Designing a minibinder against a DinB family protein

The binder covers a largely helical surface of its target, a DinB family protein from Exiguobacterium sp. Aromatic residues and histidines line this surface, flanked by a long loop and a short turn between strands.

Target sequence: MYRTKQDFITDWETSSRGTLDVLRPVTDEALGQAIVPGHNSLGWIGWHVTTALGYFTNLLGFRLSALKSLTQPNEAATIADQYERYAGEILRAAEQFTDDYLLEEVDVHGTMKPRGAVLRMMMDHQTHHRGQMTVLLRQAGLPVPGVMVPTKEQMTK

Starting binder, 92 residues: QFSDEELEEVLDKLSEIMPESAVAKARKLFEDSGGTFDKSPKNIRDMYKLYREGKNDDAAEALFIFLQDYEDKLSKDMRNFFFFLMWFIQEQ

Here is the predicted structure of the unmutated complex.
Amino acid sequence: MYRTKQDFITDWETSSRGTLDVLRPVTDEALGQAIVPGHNSLGWIGWHVTTALGYFTNLLGFRLSALKSLTQPNEAATIADQYERYAGEILRAAEQFTDDYLLEEVDVHGTMKPRGAVLRMMMDHQTHHRGQMTVLLRQAGLPVPGVMVPTKEQMTK
Amino acid sequence: QFSDEELEEVLDKLSEIMPESAVAKARKLFEDSGGTFDKSPKNIRDMYKLYREGKNDDAAEALFIFLQDYEDKLSKDMRNFFFFLMWFIQEQ
Repeated sequence: MYRTKQDFITDWETSSRGTLDVLRPVTDEALGQAIVPGHNSLGWIGWHVTTALGYFTNLLGFRLSALKSLTQPNEAATIADQYERYAGEILRAAEQFTDDYLLEEVDVHGTMKPRGAVLRMMMDHQTHHRGQMTVLLRQAGLPVPGVMVPTKEQMTK
Repeated sequence: QFSDEELEEVLDKLSEIMPESAVAKARKLFEDSGGTFDKSPKNIRDMYKLYREGKNDDAAEALFIFLQDYEDKLSKDMRNFFFFLMWFIQEQ
């Protein structure tokens, strides 16, 4: 769990950049890429990671700028642009966090959890889906960024 | 109006979608409202129908539209519940 704003801000800057680096290579043609037919597509996962930020921030007690619809955009750049806007809004909100604010508990659907734990949940959710997206990028023949470690392509040039 | 029968119907449908702790929270939330918010059963039925058809994104969109139309009429706790339901449907 995050106990200080600076620990969260440092992680958020790195992690949100990593997520954006996975979103930006996505093309409109690849939005439908899934591991097999009937599974979540690259476009769906990218949009889900983006809109899920609204869910986690609502649990934390603040709201991101409104969306007109939850329907997945038709353009990959729209997904990446919306993610970047939301990542920036969260970063700006985090500048106002205090240690007491992060220790204060919020209701997570019947279970009381510190805000710092909810921020960890938000981070973990994004990391999980980002890992799924790197596999789908490879299947689509798209560039795969080194998010946590260099890719094989980066090491073997 | 929320009747006792409508409440149990809604909670039975929710129990197919979300964890038992979230359903228990929903029960208390609806009971504390006095069953006065008469659009909640219809929106949950509409969402549940789409969910049972495997149209999870459409079910979440229906709840999103409801939340936008009724935001000023929902308590913070009721709004948070519907945000969680939207989230949980999409994680299926």

All structures and rankings here are computed predictions of the interface, untested by experiment. Each round mutates the baseline, the best binder so far, and is compared with it.

1. What do E61S in helix 4 and F84W in helix 5 do? Result: The predicted effect is negative. In the baseline, Glu61 hydrogen-bonds to target Ser69 and the Leu70 backbone, while Phe84 rests against target Tyr55 and His109. The variant has no reliable docking position. Serine may be too short or tryptophan too bulky.

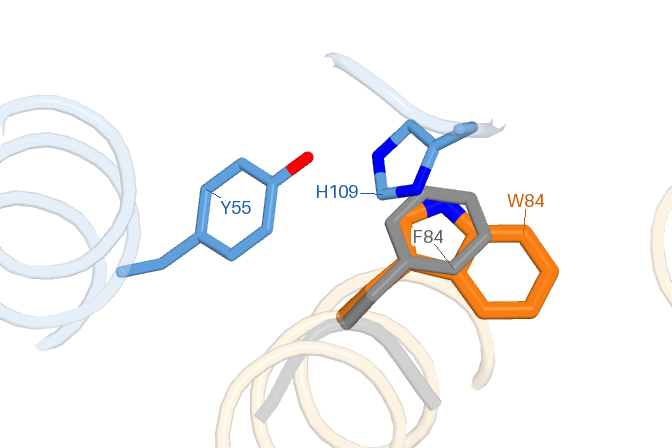
F84W beside target Tyr55 and His109, with the old side chain gray, the new one orange and target residues blue. Only one of the repeated predictions is pictured each time, with dashes for its possible hydrogen bonds; only those that persist from model to model count as bonds in the text.

2. How does W87F in helix 5 fare? Result: It ranks better and becomes the baseline. Trp87 lies against target Ala52, Tyr55 and His125. Phenylalanine keeps these neighbors and adds His48 and Phe56, suggesting that a smaller, nonpolar ring settles more comfortably among these helices.

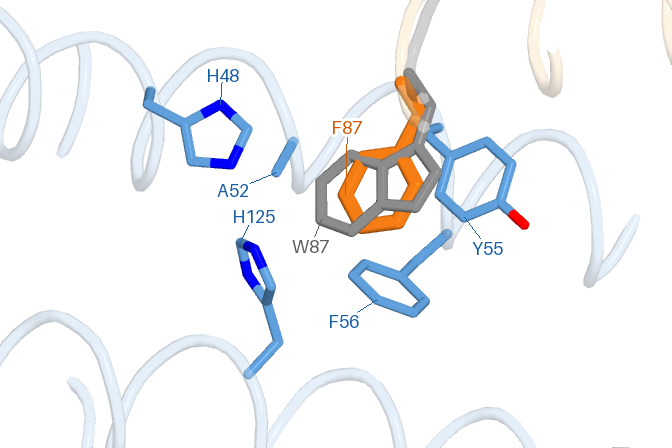
W87F among target His48, Ala52, Tyr55, Phe56 and His125.

3. What follows from F64L in helix 4 with F83Y and E91L in helix 5? Result: The variant ranks far worse. Baseline Phe64 covers the target loop from Leu67 to Leu70, Phe83 meets target Asn58, and Glu91 hydrogen-bonds to target His48 and His125. No dependable placement emerges for the variant. Leucine cannot make the glutamate's bonds, which is one possible cause.

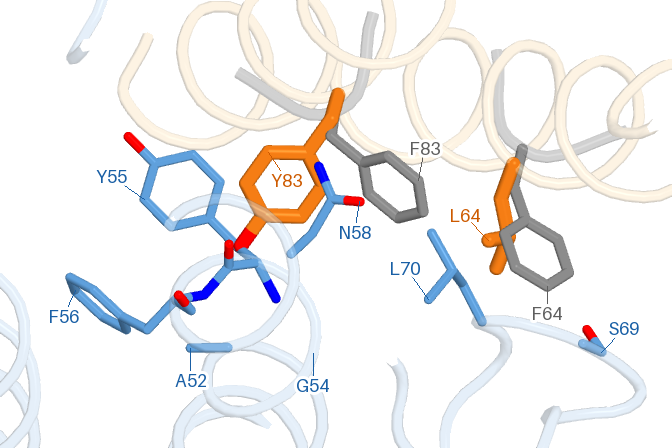
F64L and F83Y, overlaid on the earlier pose, near target Tyr55, Asn58, Ser69 and Leu70.

4. What about F64Y and I65Q in helix 4, with E71D in the following loop? Result: The predicted effect is positive, and all three carry forward. Tyr64 still lies along the target loop and adds a hydrogen bond to its Leu67 backbone. Gln65 bonds to the target's Lys68 backbone, where isoleucine made no steady contact. Asp71 preserves the salt bridge to target Arg63. Polar groups plausibly suit this loop's available backbone, though the credit cannot be divided.

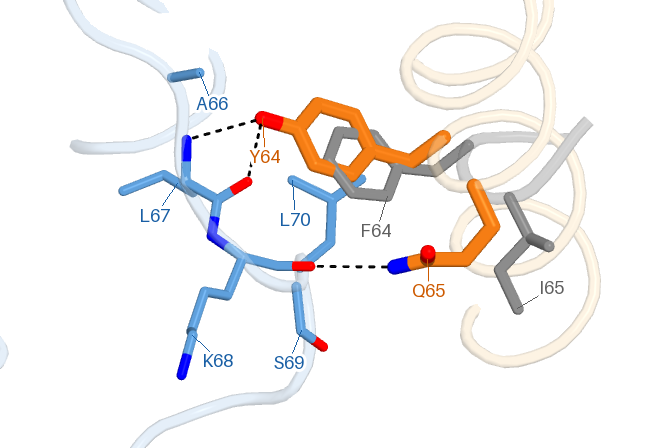
F64Y and I65Q along the target loop from Ala66 to Leu70.

5. What happens with D57N in helix 4 and E91Q in helix 5? Result: The design ranks far worse. Both acids become neutral amides. Asn57 keeps the hydrogen bond to target Trp44 but no longer packs against it. Gln91 holds target His48 and loses His125. Binder residues 65 and 68 also lose their bonds to the target loop. Charge may matter at either mutated site.

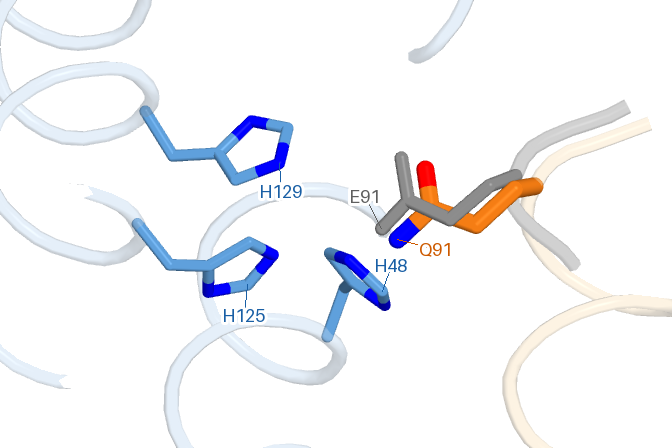
E91Q near target His48, His125 and His129.

6. How do F83M, Q90N and E91D, all in helix 5, compare? Result: Their predicted effect is negative. Phe83 spans target Gly54, Tyr55 and Asn58, whereas methionine meets only Asn58. Asn90 merely grazes target Trp44, which glutamine lay against. Asp91 retains target His48 but misses His125, suggesting that the acid needs length as well as charge.

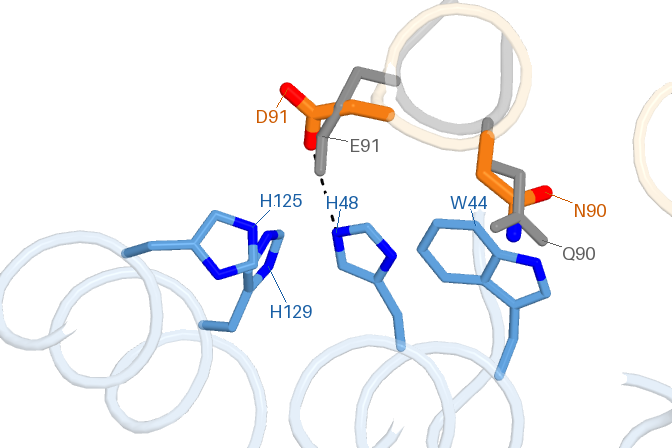
E91D and Q90N near target Trp44, His48, His125 and His129.

7. What comes of Q68L in helix 4 with F83Y in helix 5? Result: The pair ranks better and joins the baseline. Leu68 gives up glutamine's bond to the target's Leu67 backbone and only brushes the loop. Tyr83 keeps phenylalanine's neighbors, while binder Lys25 gains packing against target Asp107. These contacts do not readily explain the gain. F83Y also appears in round 3, so its partners there are the likelier culprits.

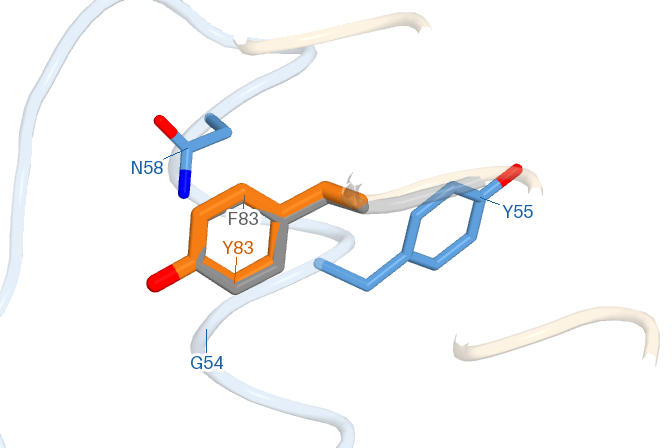
F83Y against target Gly54, Tyr55 and Asn58.

8. How does the binder take L68E in helix 4 with F84Y and F87L in helix 5? Result: It ranks far worse. Glu68 stays marginal to the target loop, and Tyr84 keeps target Tyr55 and His109. Leu87 retains only Tyr55 from the broad patch that phenylalanine covered, making the missing ring a plausible cause.

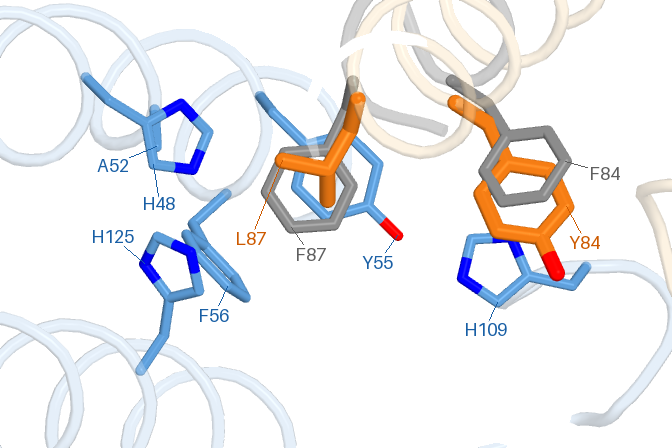
F87L and F84Y near target His48, Tyr55, Phe56, His109 and His125.

9. What do V10L in helix 1 and A62V in helix 4 change? Result: The ranking is about level, and the baseline stays. Neither position steadily touches the target before or after, so the added hydrophobic bulk apparently matters little.

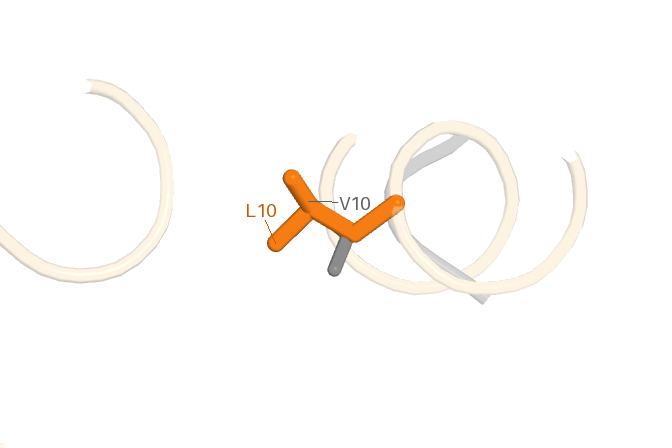
V10L, with no target residue close enough to draw.

10. What is the effect of R79M, F84Y and Q90S in helix 5? Result: It is predicted to be negative. Arg79 sits near the like-charged target Arg63, but also packs against it and hydrogen-bonds to target Asn58. Methionine only skims both, so lost contact may outweigh any relief from repulsion. Tyr84 and Ser90 leave their local contacts much as before.

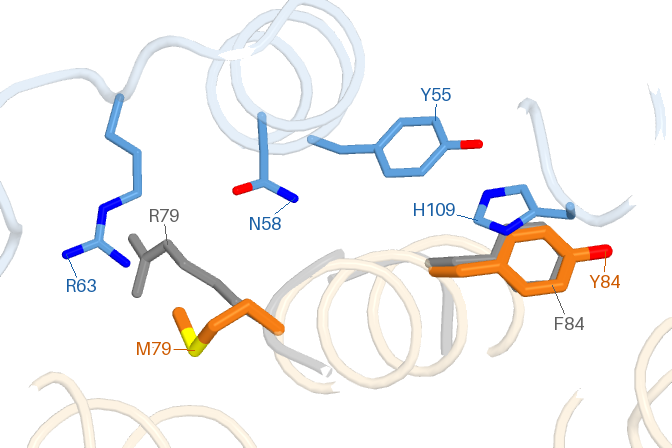
F84Y and R79M near target Tyr55, Asn58, Arg63 and His109.

11. Where do S21T in helix 2, E61H in helix 4 and F84N in helix 5 lead? Result: The variant ranks far worse. Thr21 keeps serine's bond to the target's His109 backbone and adds contact with Gly110. His61 holds target Leu70 but loses Ser69, and binder Gln65 lets go of the same loop. Asn84 keeps target Tyr55 but leaves His109, which binder Phe88 now meets. A looser hold on the loop may contribute.

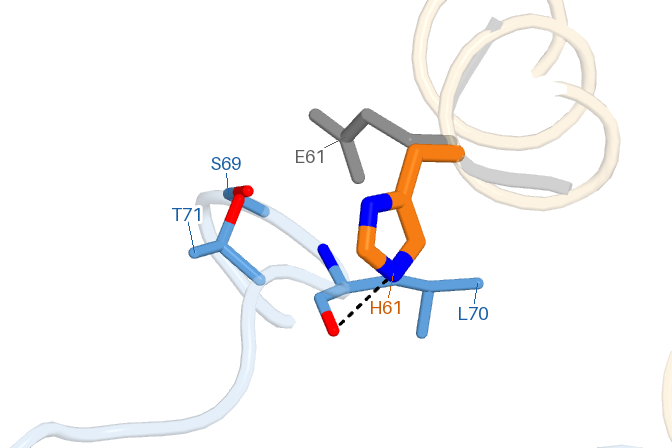
E61H beside target Ser69, Leu70 and Thr71.

12. How about D57E in helix 4 with N80I and F87Y in helix 5? Result: The predicted effect is strongly negative. Glu57 still bonds to target Trp44 but stops packing against it, while Ile80 adds target Leu59 to its Asn58 contact. Tyr87 loses target Phe56, and binder Glu91 loses its bond to His125. The added hydroxyl may fit poorly where a plain ring sat.

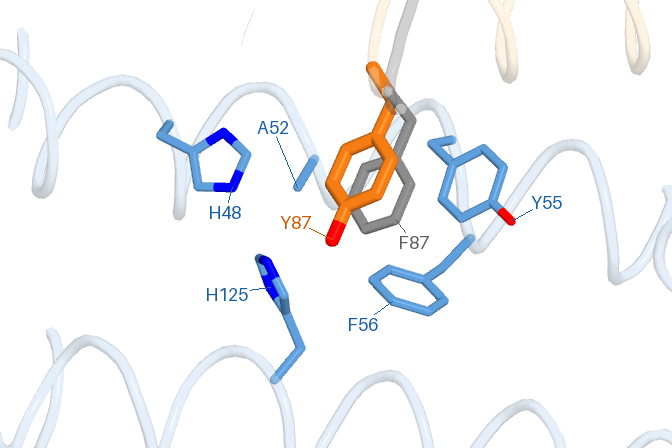
F87Y among target His48, Ala52, Tyr55, Phe56 and His125.

13. What do E61M in helix 4 and R79A and F84R in helix 5 bring? Result: The binder ranks far worse. Its position on the target is uncertain, so new contacts cannot be read. The mutations remove the groups that bond to target Ser69, Leu70 and Asn58, and replace the ring beside Tyr55 with a charge. Any of these could be responsible.

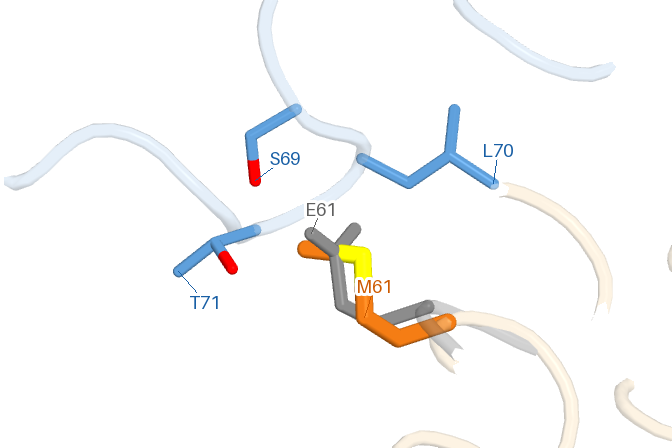
E61M, overlaid on the earlier pose, near target Ser69, Leu70 and Thr71.

14. What does Q90L in helix 5 do alone? Result: The predicted effect is neutral, leaving the baseline in place. Gln90 only grazes target Trp44 and His48, whereas leucine packs against Trp44. Hydrophobic contact suits that ring, but binder Lys25 loses its packing with target Asp107, perhaps offsetting any benefit.

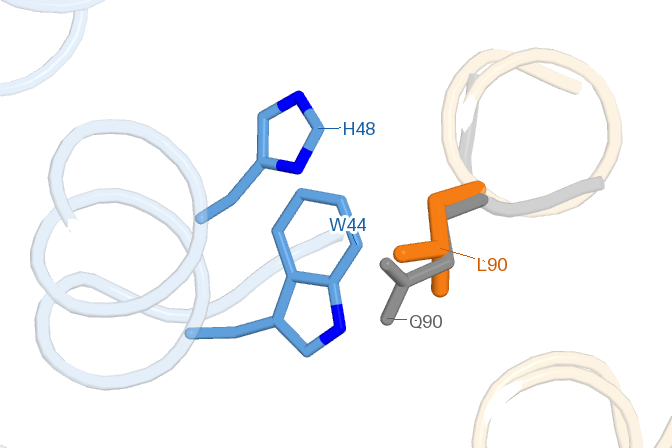
Q90L near target Trp44 and His48.

15. How do Y83D and E91Y in helix 5 perform? Result: Together they rank worse. Asp83 hydrogen-bonds to target Asn58 but abandons Gly54 and Tyr55. Tyr91 keeps the bonds to target His48 and His125 and adds His129. The extra bonds apparently cannot make up for losing the ring at 83, the charge at 91, or both.

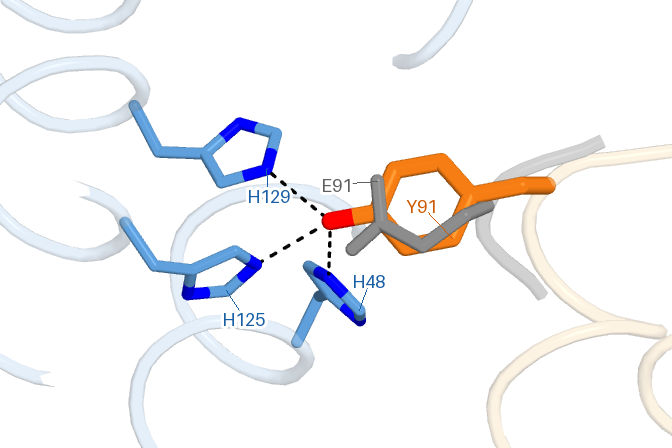
E91Y near target His48, His125 and His129.

16. What happens when S21K in helix 2 accompanies F84T and Q90L in helix 5? Result: The predicted effect is positive, making this the baseline. Lys21 loses the bond to the target's His109 backbone. Thr84 leaves target Tyr55 but keeps His109, which binder Ala22 and Phe88 now also meet. Leu90 rests on target Trp44, while Phe87 gives up His48 and Ala52. Since Q90L alone is neutral, the gain probably involves the other mutations, perhaps through repacking around His109.

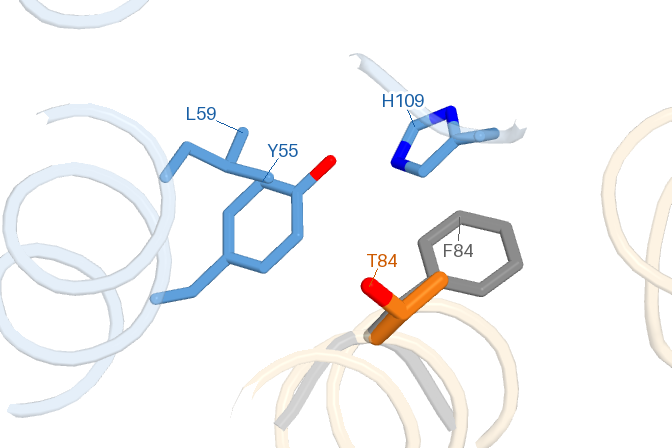
F84T near target Tyr55, Leu59 and His109.

17. What does G35K do in a binder loop? Result: The design ranks about the same, so the baseline stands. Neither residue makes steady target contact, which probably explains the indifference, although binder Arg79 stops packing against target Asn58.

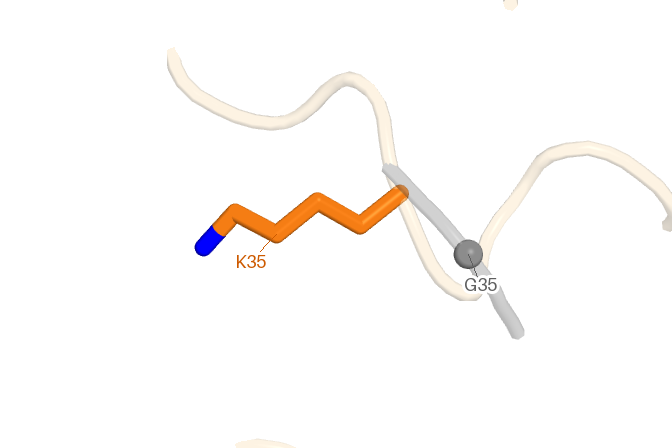
G35K, with no target residue near enough to show.

18. How do L67I in helix 4 and Y83F in helix 5 fare? Result: Their predicted effect is neutral, and neither is kept. Binder residue 67 has no steady target contact in either form. Phe83 keeps target Gly54 and Asn58, while Thr84 takes over Tyr55. Binder Arg79 and Asn80 gain hydrogen bonds to Asn58. The hydroxyl at 83 seems dispensable here.

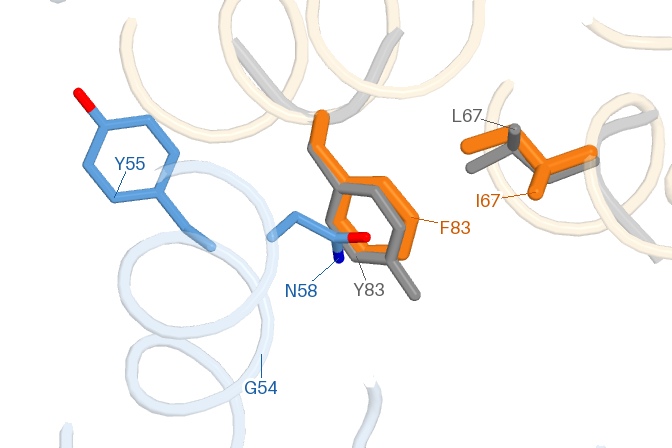
Y83F and L67I, shown with target Gly54, Tyr55 and Asn58.

The overall best is the round 16 design, carrying S21K, F64Y, I65Q, Q68L, E71D, F83Y, F84T, W87F and Q90L. It ranks far better than the start, with a confidently predicted interface.

Final binder: QFSDEELEEVLDKLSEIMPEKAVAKARKLFEDSGGTFDKSPKNIRDMYKLYREGKNDDAAEALYQFLLDYDDKLSKDMRNFFYTLMFFILEQ

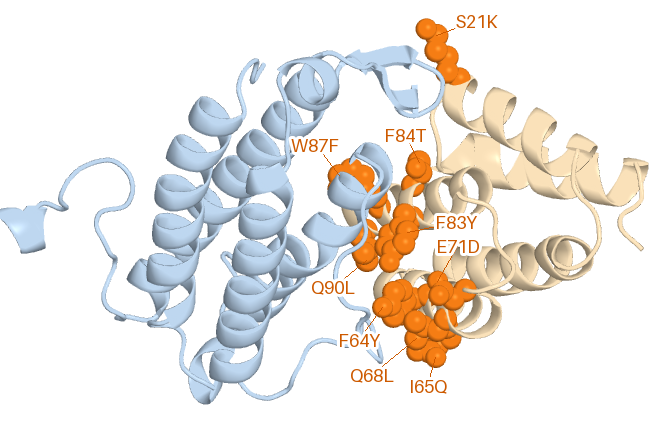
The final complex, with the target pale blue, the binder pale orange and side chains that differ from the start as orange spheres.

What does this target want? Against its helices, the predictions favor phenylalanine at binder position 87, near target Tyr55, Phe56 and His125, the only gain traced to a single mutation. They also favor an aromatic ring at 83, glutamate at 91 for target His48 and His125, aspartate at 57 for Trp44, and arginine at 79 beside Asn58. Along the target's long loop, they favor hydrogen bonding from binder Glu61, Tyr64 and Gln65, with an acid at 71 facing Arg63. At the turn, the favored design surrounds target His109 with Ala22, Thr84 and Phe88 and pairs Lys25 with Asp107.

The predictions argue against replacing binder Glu61 or Glu91, removing the ring at 83, putting tryptophan, leucine or tyrosine at 87, or putting tryptophan, tyrosine, asparagine or arginine at 84. Most of these warnings come from combined mutations and remain tentative. The mutations tried away from the interface make little predicted difference.